Student: Here are the starting sequences. How does the design sit?

Target, a DUF1579 domain-containing protein from Mesorhizobium: MAMAPAFAENGASASAVERMSTPGHEADELARRVGKWSVVNTIWPTPGAQPIVMTGLVAERTMIGPFMQEVMRPAPGSKIPDFQRIAYLSYDRVEGRWKYVSMDTRFPAGIMPAWSFGGEEDGKISLLFEPLGFVGFGPEVEGRFTASDFVISRDGDNHEVAEQHFLQANGSGKKWLAVRYDYTRQP

Starting minibinder: GDLFSFLRNLNPGTLYFFVIMFMGSFVNEFEDGDREEREEVLRDAEELSREVKDFMKKNNLEDNEEYRKLYDSLQSLIEEFKKELE

Predicted complex (target, then binder):
């Protein structure tokens, strides 16, 4: 009963190292999403509001090792004031879940991390953002946290939708579709 | 009108985001619109400009570089629309 650590360490180290060192099929699936995409960004300021729609955006997706980077901005030559939304998405094979982060120069909330509880299901990656402090849409919402989900849905190789629902964190339980991105691959 | 009145109670960062979104929408609508629609976009953009200026005064942002650039960008867009409607 002497040297259990050596056997356990070899088995655990090889398995953990293998999972961290060898990208799985999830990274291959992300690589299929690489390229340039036309994007329509729609927002609903409050539940039931008329949406504000911005078209003429381009998202450029690239792989940095097993991580997919996306940079979204107005197309070159656009009269829309420049901005950047930068996001990273990867699958953590040790933890068995998706990890995501975004930052957007239109919105100074800082770096916004999100994660899933599991893998992709039915062409969807379902993420939960860390709740953020929310100041603004009138005295009813001042200083309250907004919880949000973020669901990325593939529709074949050339179309994708990402949707974000906001939930007032003060306990109403009501949520609404607040942000939508419609992606169409550029030729 | 009251199209942009909801902006008055936003925090500055949320206002910044909505102003960019409206400017993008204005660009899209102006490019696709006929003359009457373009004139309506111009009126809406001018209304937004007044709301942003008032917001900046109330929130002590008139000397903030990022909000000045935002306001200047909106003014430039408005001047471009006027030029194209000549």

Tutor: The binder's second helix lays Phe17, Phe18 and Met21 across a largely hydrophobic patch around target Ile43, and its fourth helix forms salt bridges with target Lys79. All structures and binding effects here are computed, not measured. Each round changes the incumbent, the best binder so far.

Student: Binder Phe17 contacts target Ile43, Arg106 and Phe107; Phe18, target Ile43, Pro45, Ile52 and Phe137; and Ile20, target Pro81 and Arg106. Are p.Phe17Leu, p.Phe18Arg and p.Ile20Leu gain-of-affinity substitutions?

Tutor: No, predicted affinity falls sharply, and no reliable pose emerges. Arginine's charge probably suits that greasy patch badly, though all three could contribute.

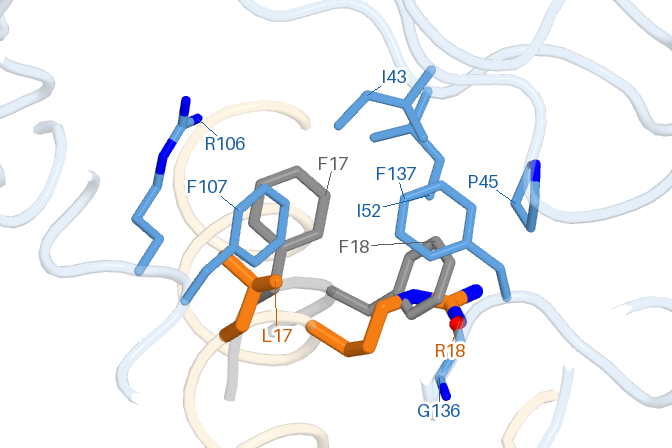
Binder p.Phe18Arg and p.Phe17Leu near target Ile43, Pro45 and Phe107, with old side chains gray, new ones orange and target residues blue. These views use one predicted model apiece and draw its polar contacts as dashes; the description keeps to bonds found in a majority of the models.

Student: Suppose p.Phe18Met, p.Met21Phe, p.Met23His and p.Gly24Ala were present. Met21 nestles against target Asn41, Ile43, Ile52 and Met54, Met23 meets target Pro81, and Gly24 grazes target Met54 and Ile80. Would the binder be poorer?

Tutor: Yes, much poorer in the prediction. The pose shifts, Met18 keeps only target Pro45, and Phe21 reaches target Arg106 and Phe107. That ring may displace binder Phe17, which loses target Ile43 and its backbone hydrogen bond to Arg106.

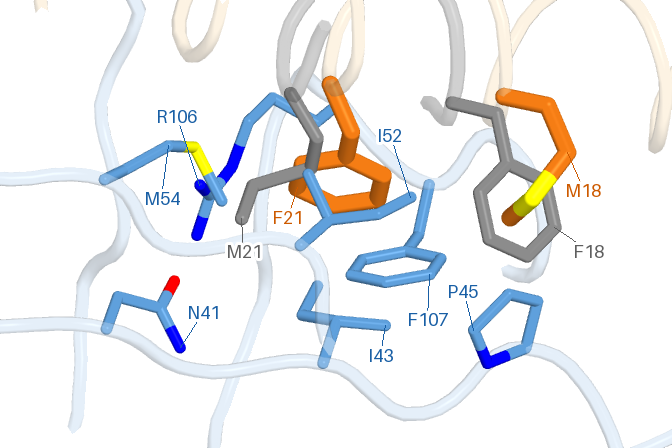
Binder p.Met21Phe and p.Phe18Met near target Ile43, Ile52 and Met54.

Student: Do p.Asn9Gly, p.Leu10Phe, p.Phe18Leu and p.Phe22Tyr favour binding or disfavour it? Asn9 brushes target Gly136, Leu10 rests on target Gly136 and Phe137, and Phe22 on target Ile52.

Tutor: They are predicted to favour it, and all carry forward. Gly9 forms backbone hydrogen bonds with target Phe137 and Gly138, Phe10 and Leu18 meet target Pro45, and Tyr22 keeps Ile52. Glycine's flexibility may let the backbones pair, but no substitution can be credited alone.

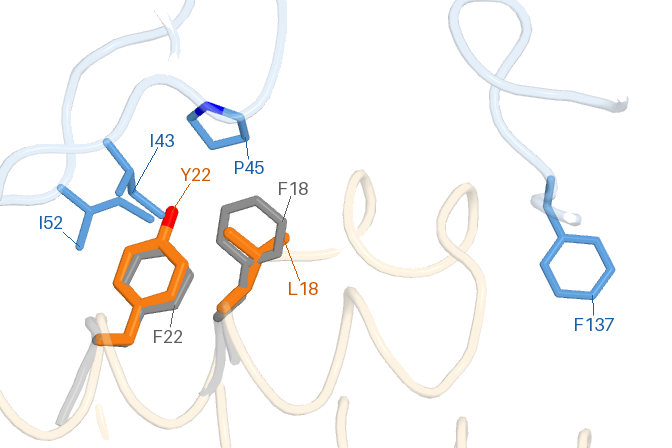
Binder p.Phe18Leu and p.Phe22Tyr near target Pro45 and Ile52.

Student: Phe6 touches target Pro45, Ser25 skims target Ile52 and Val53, Glu31 skims target Lys79, and Glu84 pairs with that lysine. Do p.Phe6His, p.Ser25Thr, p.Glu31Asp and p.Glu84Tyr raise affinity?

Tutor: No, they reduce predicted affinity. Thr25 hydrogen-bonds to the target Val53 backbone, but the other three make no lasting contact. Losing both salt bridges to Lys79, including binder Glu80's, may outweigh the new bond.

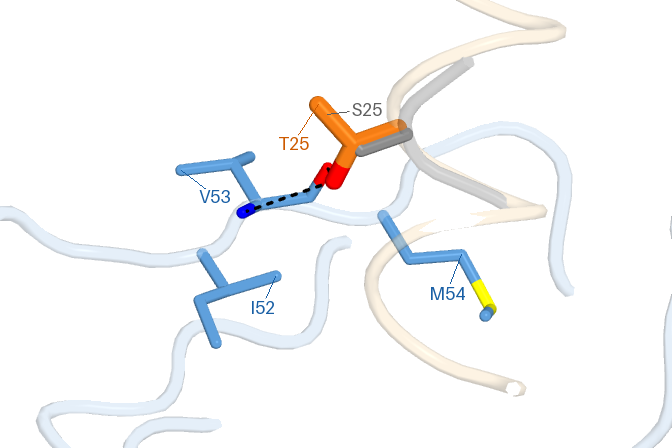
Binder p.Ser25Thr beside target Ile52, Val53 and Met54.

Student: Thr14 lies lightly against target Phe107 and Phe134. With p.Phe6Trp, p.Thr14Tyr, p.Gly24Leu and p.Ser25Val, would the binder be poorer?

Tutor: Yes, it is predicted to be far poorer, with no dependable pose. Every side chain grows, so crowding is plausible, perhaps where binder Gly24 faced target Met54 and Ile80.

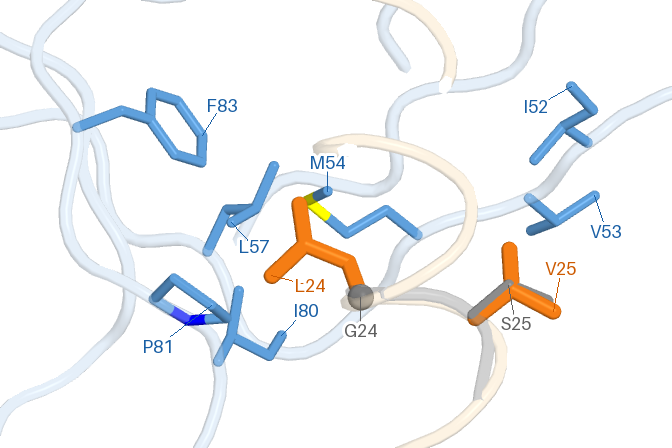
Binder p.Gly24Leu and p.Ser25Val, laid onto the earlier pose, near target Val53, Met54 and Ile80.

Student: Gly9 bonds to the target backbone, Met23 touches target Pro81, and Val27 meets target Lys79 and Ile80. Do p.Gly9Pro, p.Met23Glu and p.Val27Met favour binding?

Tutor: They strongly disfavour it in the model, leaving the placement uncertain. Proline restricts the backbone and lacks an amide hydrogen, which could spoil the pairing; glutamate also puts charge at a nonpolar contact.

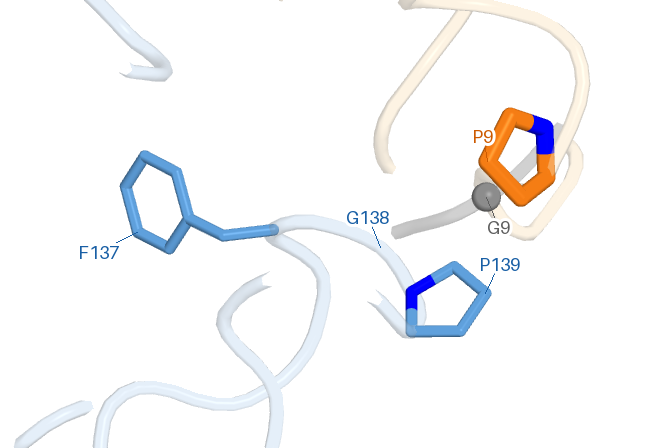
Binder p.Gly9Pro beside target Phe137, Gly138 and Pro139.

Student: Are p.Phe6Met, p.Phe17Met and p.Ser25Asn gain-of-affinity substitutions? The old residues sit by target Pro45, Phe107 and Val53, respectively.

Tutor: No, predicted affinity is about unchanged, so the incumbent stays. Met6 loosens on Pro45, Asn25 bonds to the Val53 backbone, and Met17 keeps target Ile43, Arg106 and Phe107. A long nonpolar chain can apparently replace that ring.

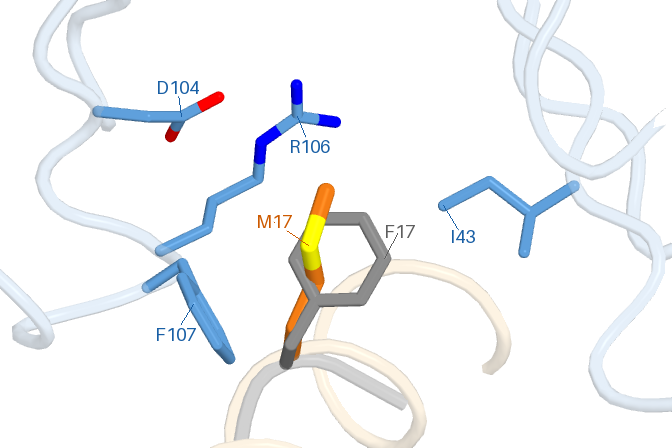
Binder p.Phe17Met among target Ile43, Arg106 and Phe107.

Student: Phe10 touches target Pro45, Tyr16 and Ile20 lean on target Arg106, and Asn28 hydrogen-bonds to both backbone and side chain of target Thr55. Would p.Phe10His, p.Tyr16Glu, p.Ile20Leu and p.Asn28Leu make a poorer binder?

Tutor: Yes, a far poorer one is predicted, without a credible pose. Leucine's side chain cannot make Asn28's hydrogen bonds, which is one possible cause.

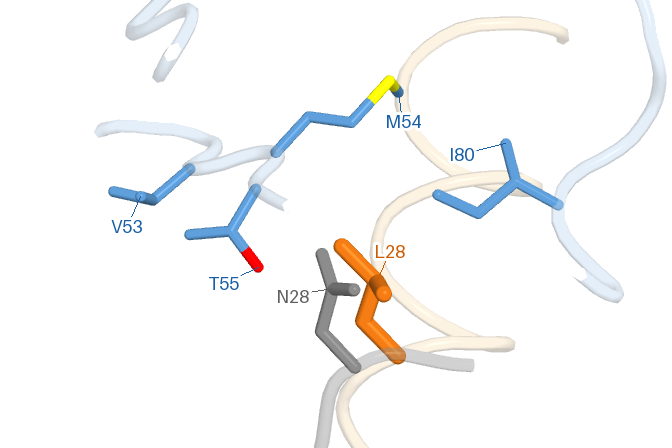
Binder p.Asn28Leu near target Met54 and Thr55.

Student: Do p.Phe6Leu, p.Phe17Val and p.Glu84Asp favour binding or disfavour it? These positions face target Pro45, Ile43 and Lys79, respectively.

Tutor: They heavily disfavour it, as computed. Leu6 keeps Pro45, but Val17 misses Ile43 and Asp84 loses the salt bridge. Both are probably too short.

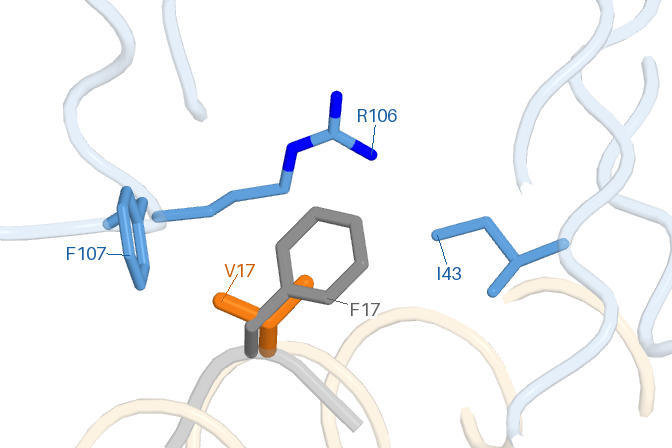
Binder p.Phe17Val near target Ile43, Arg106 and Phe107.

Student: Thr14 grazes target Phe134, Ile20 rests on target Arg106, Ser25 skims target Val53, and Asn59 brushes target Phe137. Do p.Thr14Val, p.Ile20Tyr, p.Ser25Ala and p.Asn59His improve affinity?

Tutor: No, modelled affinity drops. Val14 settles on Phe134, Tyr20 adds target Pro81, Ala25 stays peripheral and His59 loses touch. These contacts don't explain the decline.

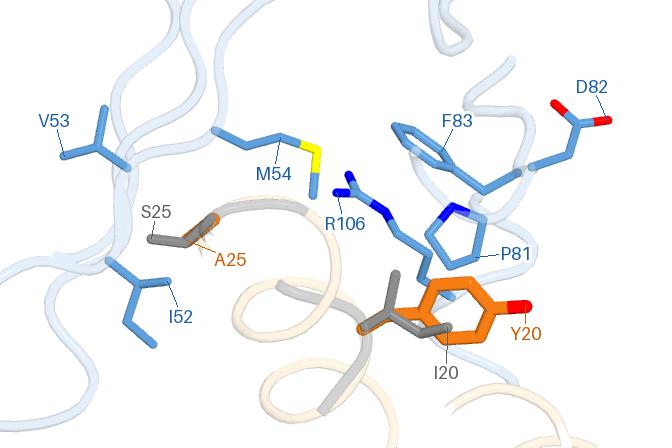
Binder p.Ile20Tyr and p.Ser25Ala near target Val53, Pro81 and Arg106.

Student: Suppose p.Gly13Ala, p.Tyr16Leu and p.Phe55Tyr were present. Gly13 just reaches target Phe107 and Pro108, Tyr16 touches target Arg106, and Phe55 has no regular partner. Would the binder be poorer?

Tutor: No, it is predicted to be better and becomes the incumbent. Ala13 presses on Phe107, Leu16 keeps Arg106, and Tyr55 stays off the interface. Binder Phe10 moves from target Pro45 to Phe134, while binder Asn11 gains hydrogen bonds to the backbone of target Gly133 and Phe134. Alanine may fill a gap and steady the helix, though its share is unknown.

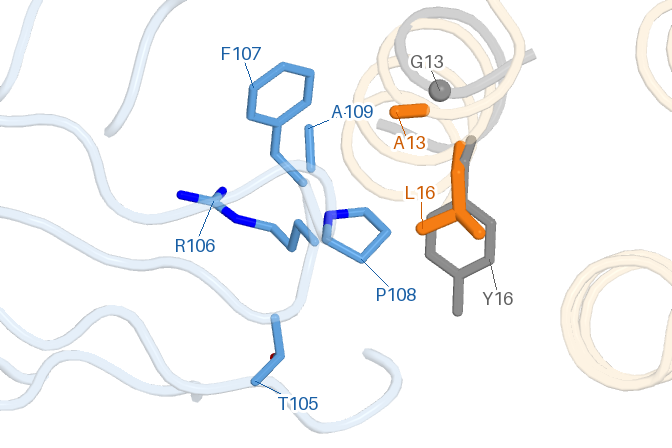
Binder p.Tyr16Leu and p.Gly13Ala near target Arg106, Phe107 and Pro108.

Student: Pro12 lies on target Phe137, Asn28 bonds to target Thr55, and Glu80 now only grazes target Lys79. Do p.Pro12Arg, p.Asn28His and p.Glu80Ile favour binding?

Tutor: They are predicted to disfavour it greatly. Ile80 meets Lys79, but His28 touches Thr55 without hydrogen bonds, Arg12 finds no partner, and binder Phe10 and Asn11 lose their packing against target Phe134. Both ends of the second helix seem to loosen.

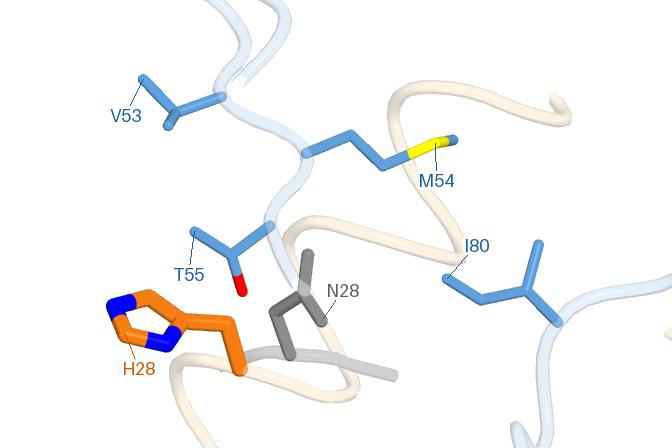
Binder p.Asn28His near target Met54 and Thr55.

Student: Tyr22, Met23 and Asn28 contact target Ile52, Pro81 and Thr55, respectively; Glu66 has no partner. Are p.Tyr22Gly, p.Met23Leu, p.Asn28Ala and p.Glu66Leu gain-of-affinity substitutions?

Tutor: No, predicted affinity plunges, and the pose is unresolved. Glycine removes packing and may weaken the helix, while alanine forfeits Asn28's side-chain bonds.

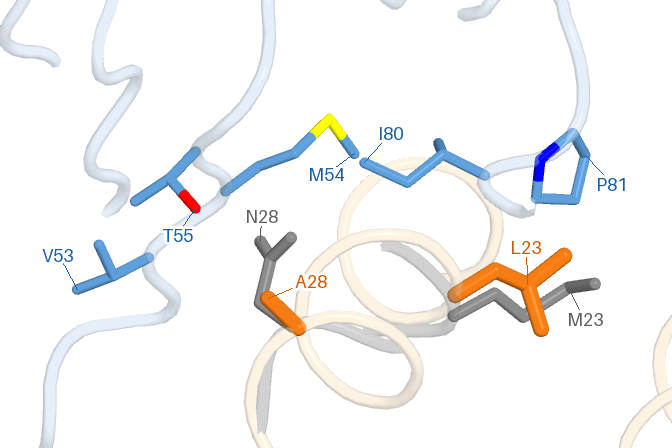
Binder p.Asn28Ala and p.Met23Leu, laid onto the earlier pose, near target Thr55 and Pro81.

Student: Ile20 touches target Arg106, Ser25 now bonds to the target Val53 backbone, and Asp72 and Ser73 lack partners. Would p.Ile20Tyr, p.Ser25Ala, p.Asp72Gly and p.Ser73Gln make the binder poorer?

Tutor: No, it is predicted to be about as good, and the incumbent stays. Tyr20 adds target Pro81, Gln73 brushes it, and Ala25 loses the bond. These changes may offset each other, hinting that the earlier decline with Tyr20 and Ala25 involved their companion substitutions.

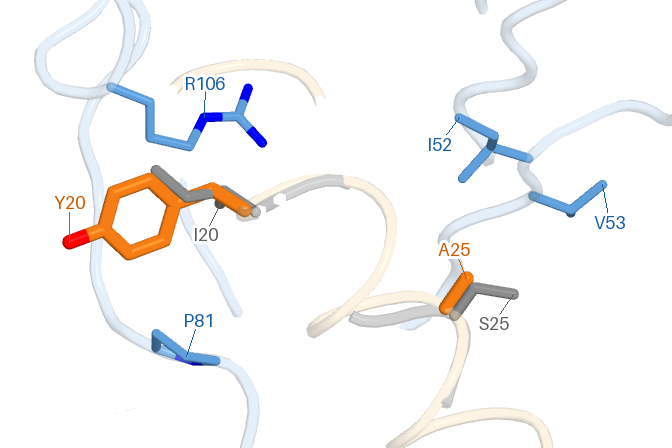
Binder p.Ile20Tyr and p.Ser25Ala near target Ile52, Val53, Pro81 and Arg106.

Student: Leu18 meets target Pro45, Met21 spans target Asn41, Ile43, Ile52 and Met54, and Tyr22 covers Ile52. Do p.Leu18Gln, p.Met21Leu and p.Tyr22Thr favour binding or disfavour it?

Tutor: They disfavour it severely in the prediction, and no convincing pose forms. Added polarity and shorter reach probably undermine the hydrophobic centre.

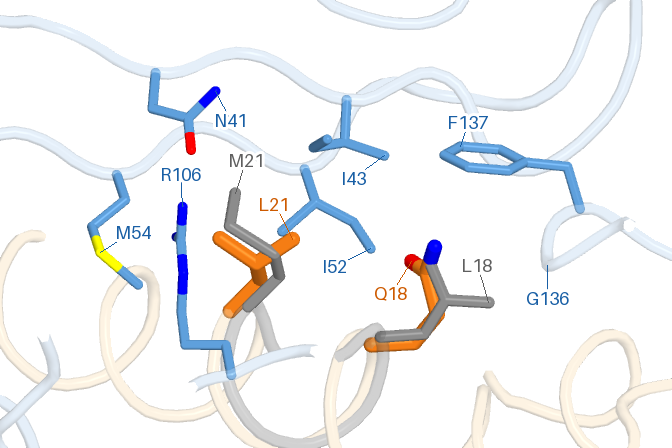
Binder p.Met21Leu and p.Leu18Gln near target Ile43, Ile52 and Met54.

Student: Gly9 now only skims target Val135, Leu16 rests on target Arg106, and Phe17 on target Ile43, Arg106 and Phe107. Do p.Gly9Asn, p.Leu16Phe and p.Phe17Glu raise affinity?

Tutor: No, computed affinity falls steeply. The binder shifts, Phe16 loses contact, Asn9 drifts to target Ser116 and Phe117, and Glu17 lands near the like-charged target Glu130. The original hydrophobic site probably cannot accommodate a carboxylate.

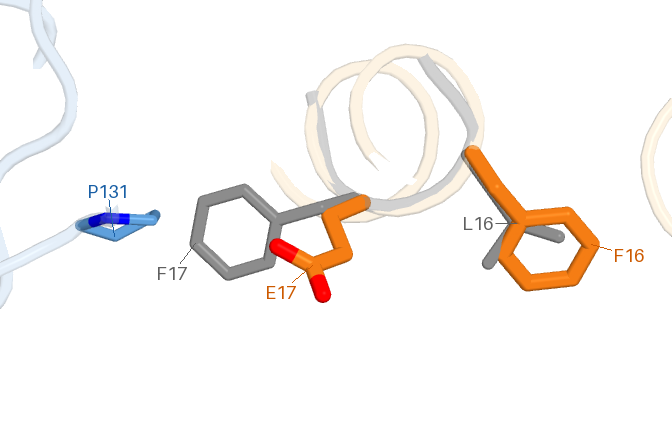
Binder p.Phe17Glu and p.Leu16Phe near target Pro131, with the old binder laid onto the new pose.

Student: Asn11 bonds to the backbone of target Gly133, Phe134 and Gly136. Ala13 touches target Phe107, Tyr22 target Ile52, and Gly24 grazes target Met54 and Ile80. Would p.Asn11Ser, p.Ala13Val, p.Tyr22Arg and p.Gly24Ala make a poorer binder?

Tutor: Yes, a much poorer one is predicted, with no trustworthy pose. Serine may be too short for that bonding network, and positions 13 and 24 may lack room for more bulk.

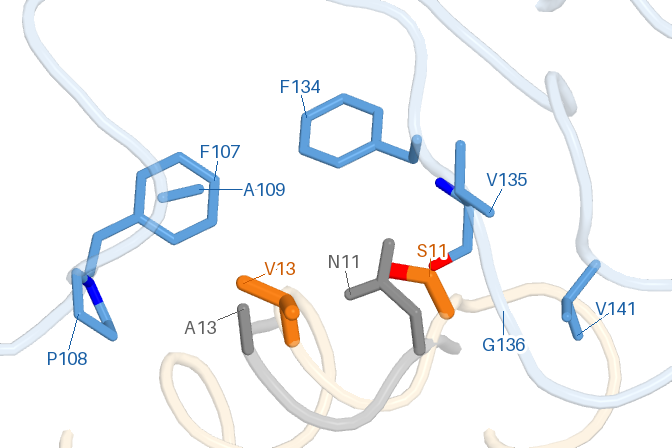
Binder p.Asn11Ser and p.Ala13Val near target Phe107, Phe134 and Gly136.

Student: Which design is best overall?

Tutor: The one carrying p.Asn9Gly, p.Leu10Phe, p.Gly13Ala, p.Tyr16Leu, p.Phe18Leu, p.Phe22Tyr and p.Phe55Tyr. Its modelled interface is confident, and it is predicted to bind far better than the starting design.

Final minibinder: GDLFSFLRGFNPATLLFLVIMYMGSFVNEFEDGDREEREEVLRDAEELSREVKDYMKKNNLEDNEEYRKLYDSLQSLIEEFKKELE

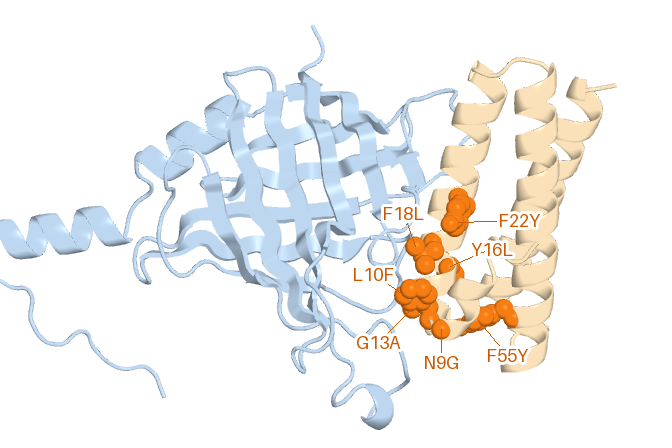
The final complex, with the target pale blue, the binder pale orange and side chains that differ from the start as orange spheres.

Student: What does this target want from a binder?

Tutor: The predictions favour a hydrophobic helix face anchored by hydrogen bonds at both ends. At its centre, binder position 17 suits phenylalanine or methionine against target Ile43 and Phe107, Met21 reaches target Ile52 and Met54, and Leu18, Tyr22 and Met23 cover target Pro45, Ile52 and Pro81. Binder Asn11 holds the target loop around Phe134, Asn28 holds target Thr55, and Glu84 reaches target Lys79. Positions 20 and 25 look more tolerant.

The predictions favour keeping binder Ala13 and Gly24 small, and avoiding charge at 17 or 18, short side chains at 17 or 84, and replacement of either anchoring asparagine. Because substitutions always came in groups, each preference remains an inference.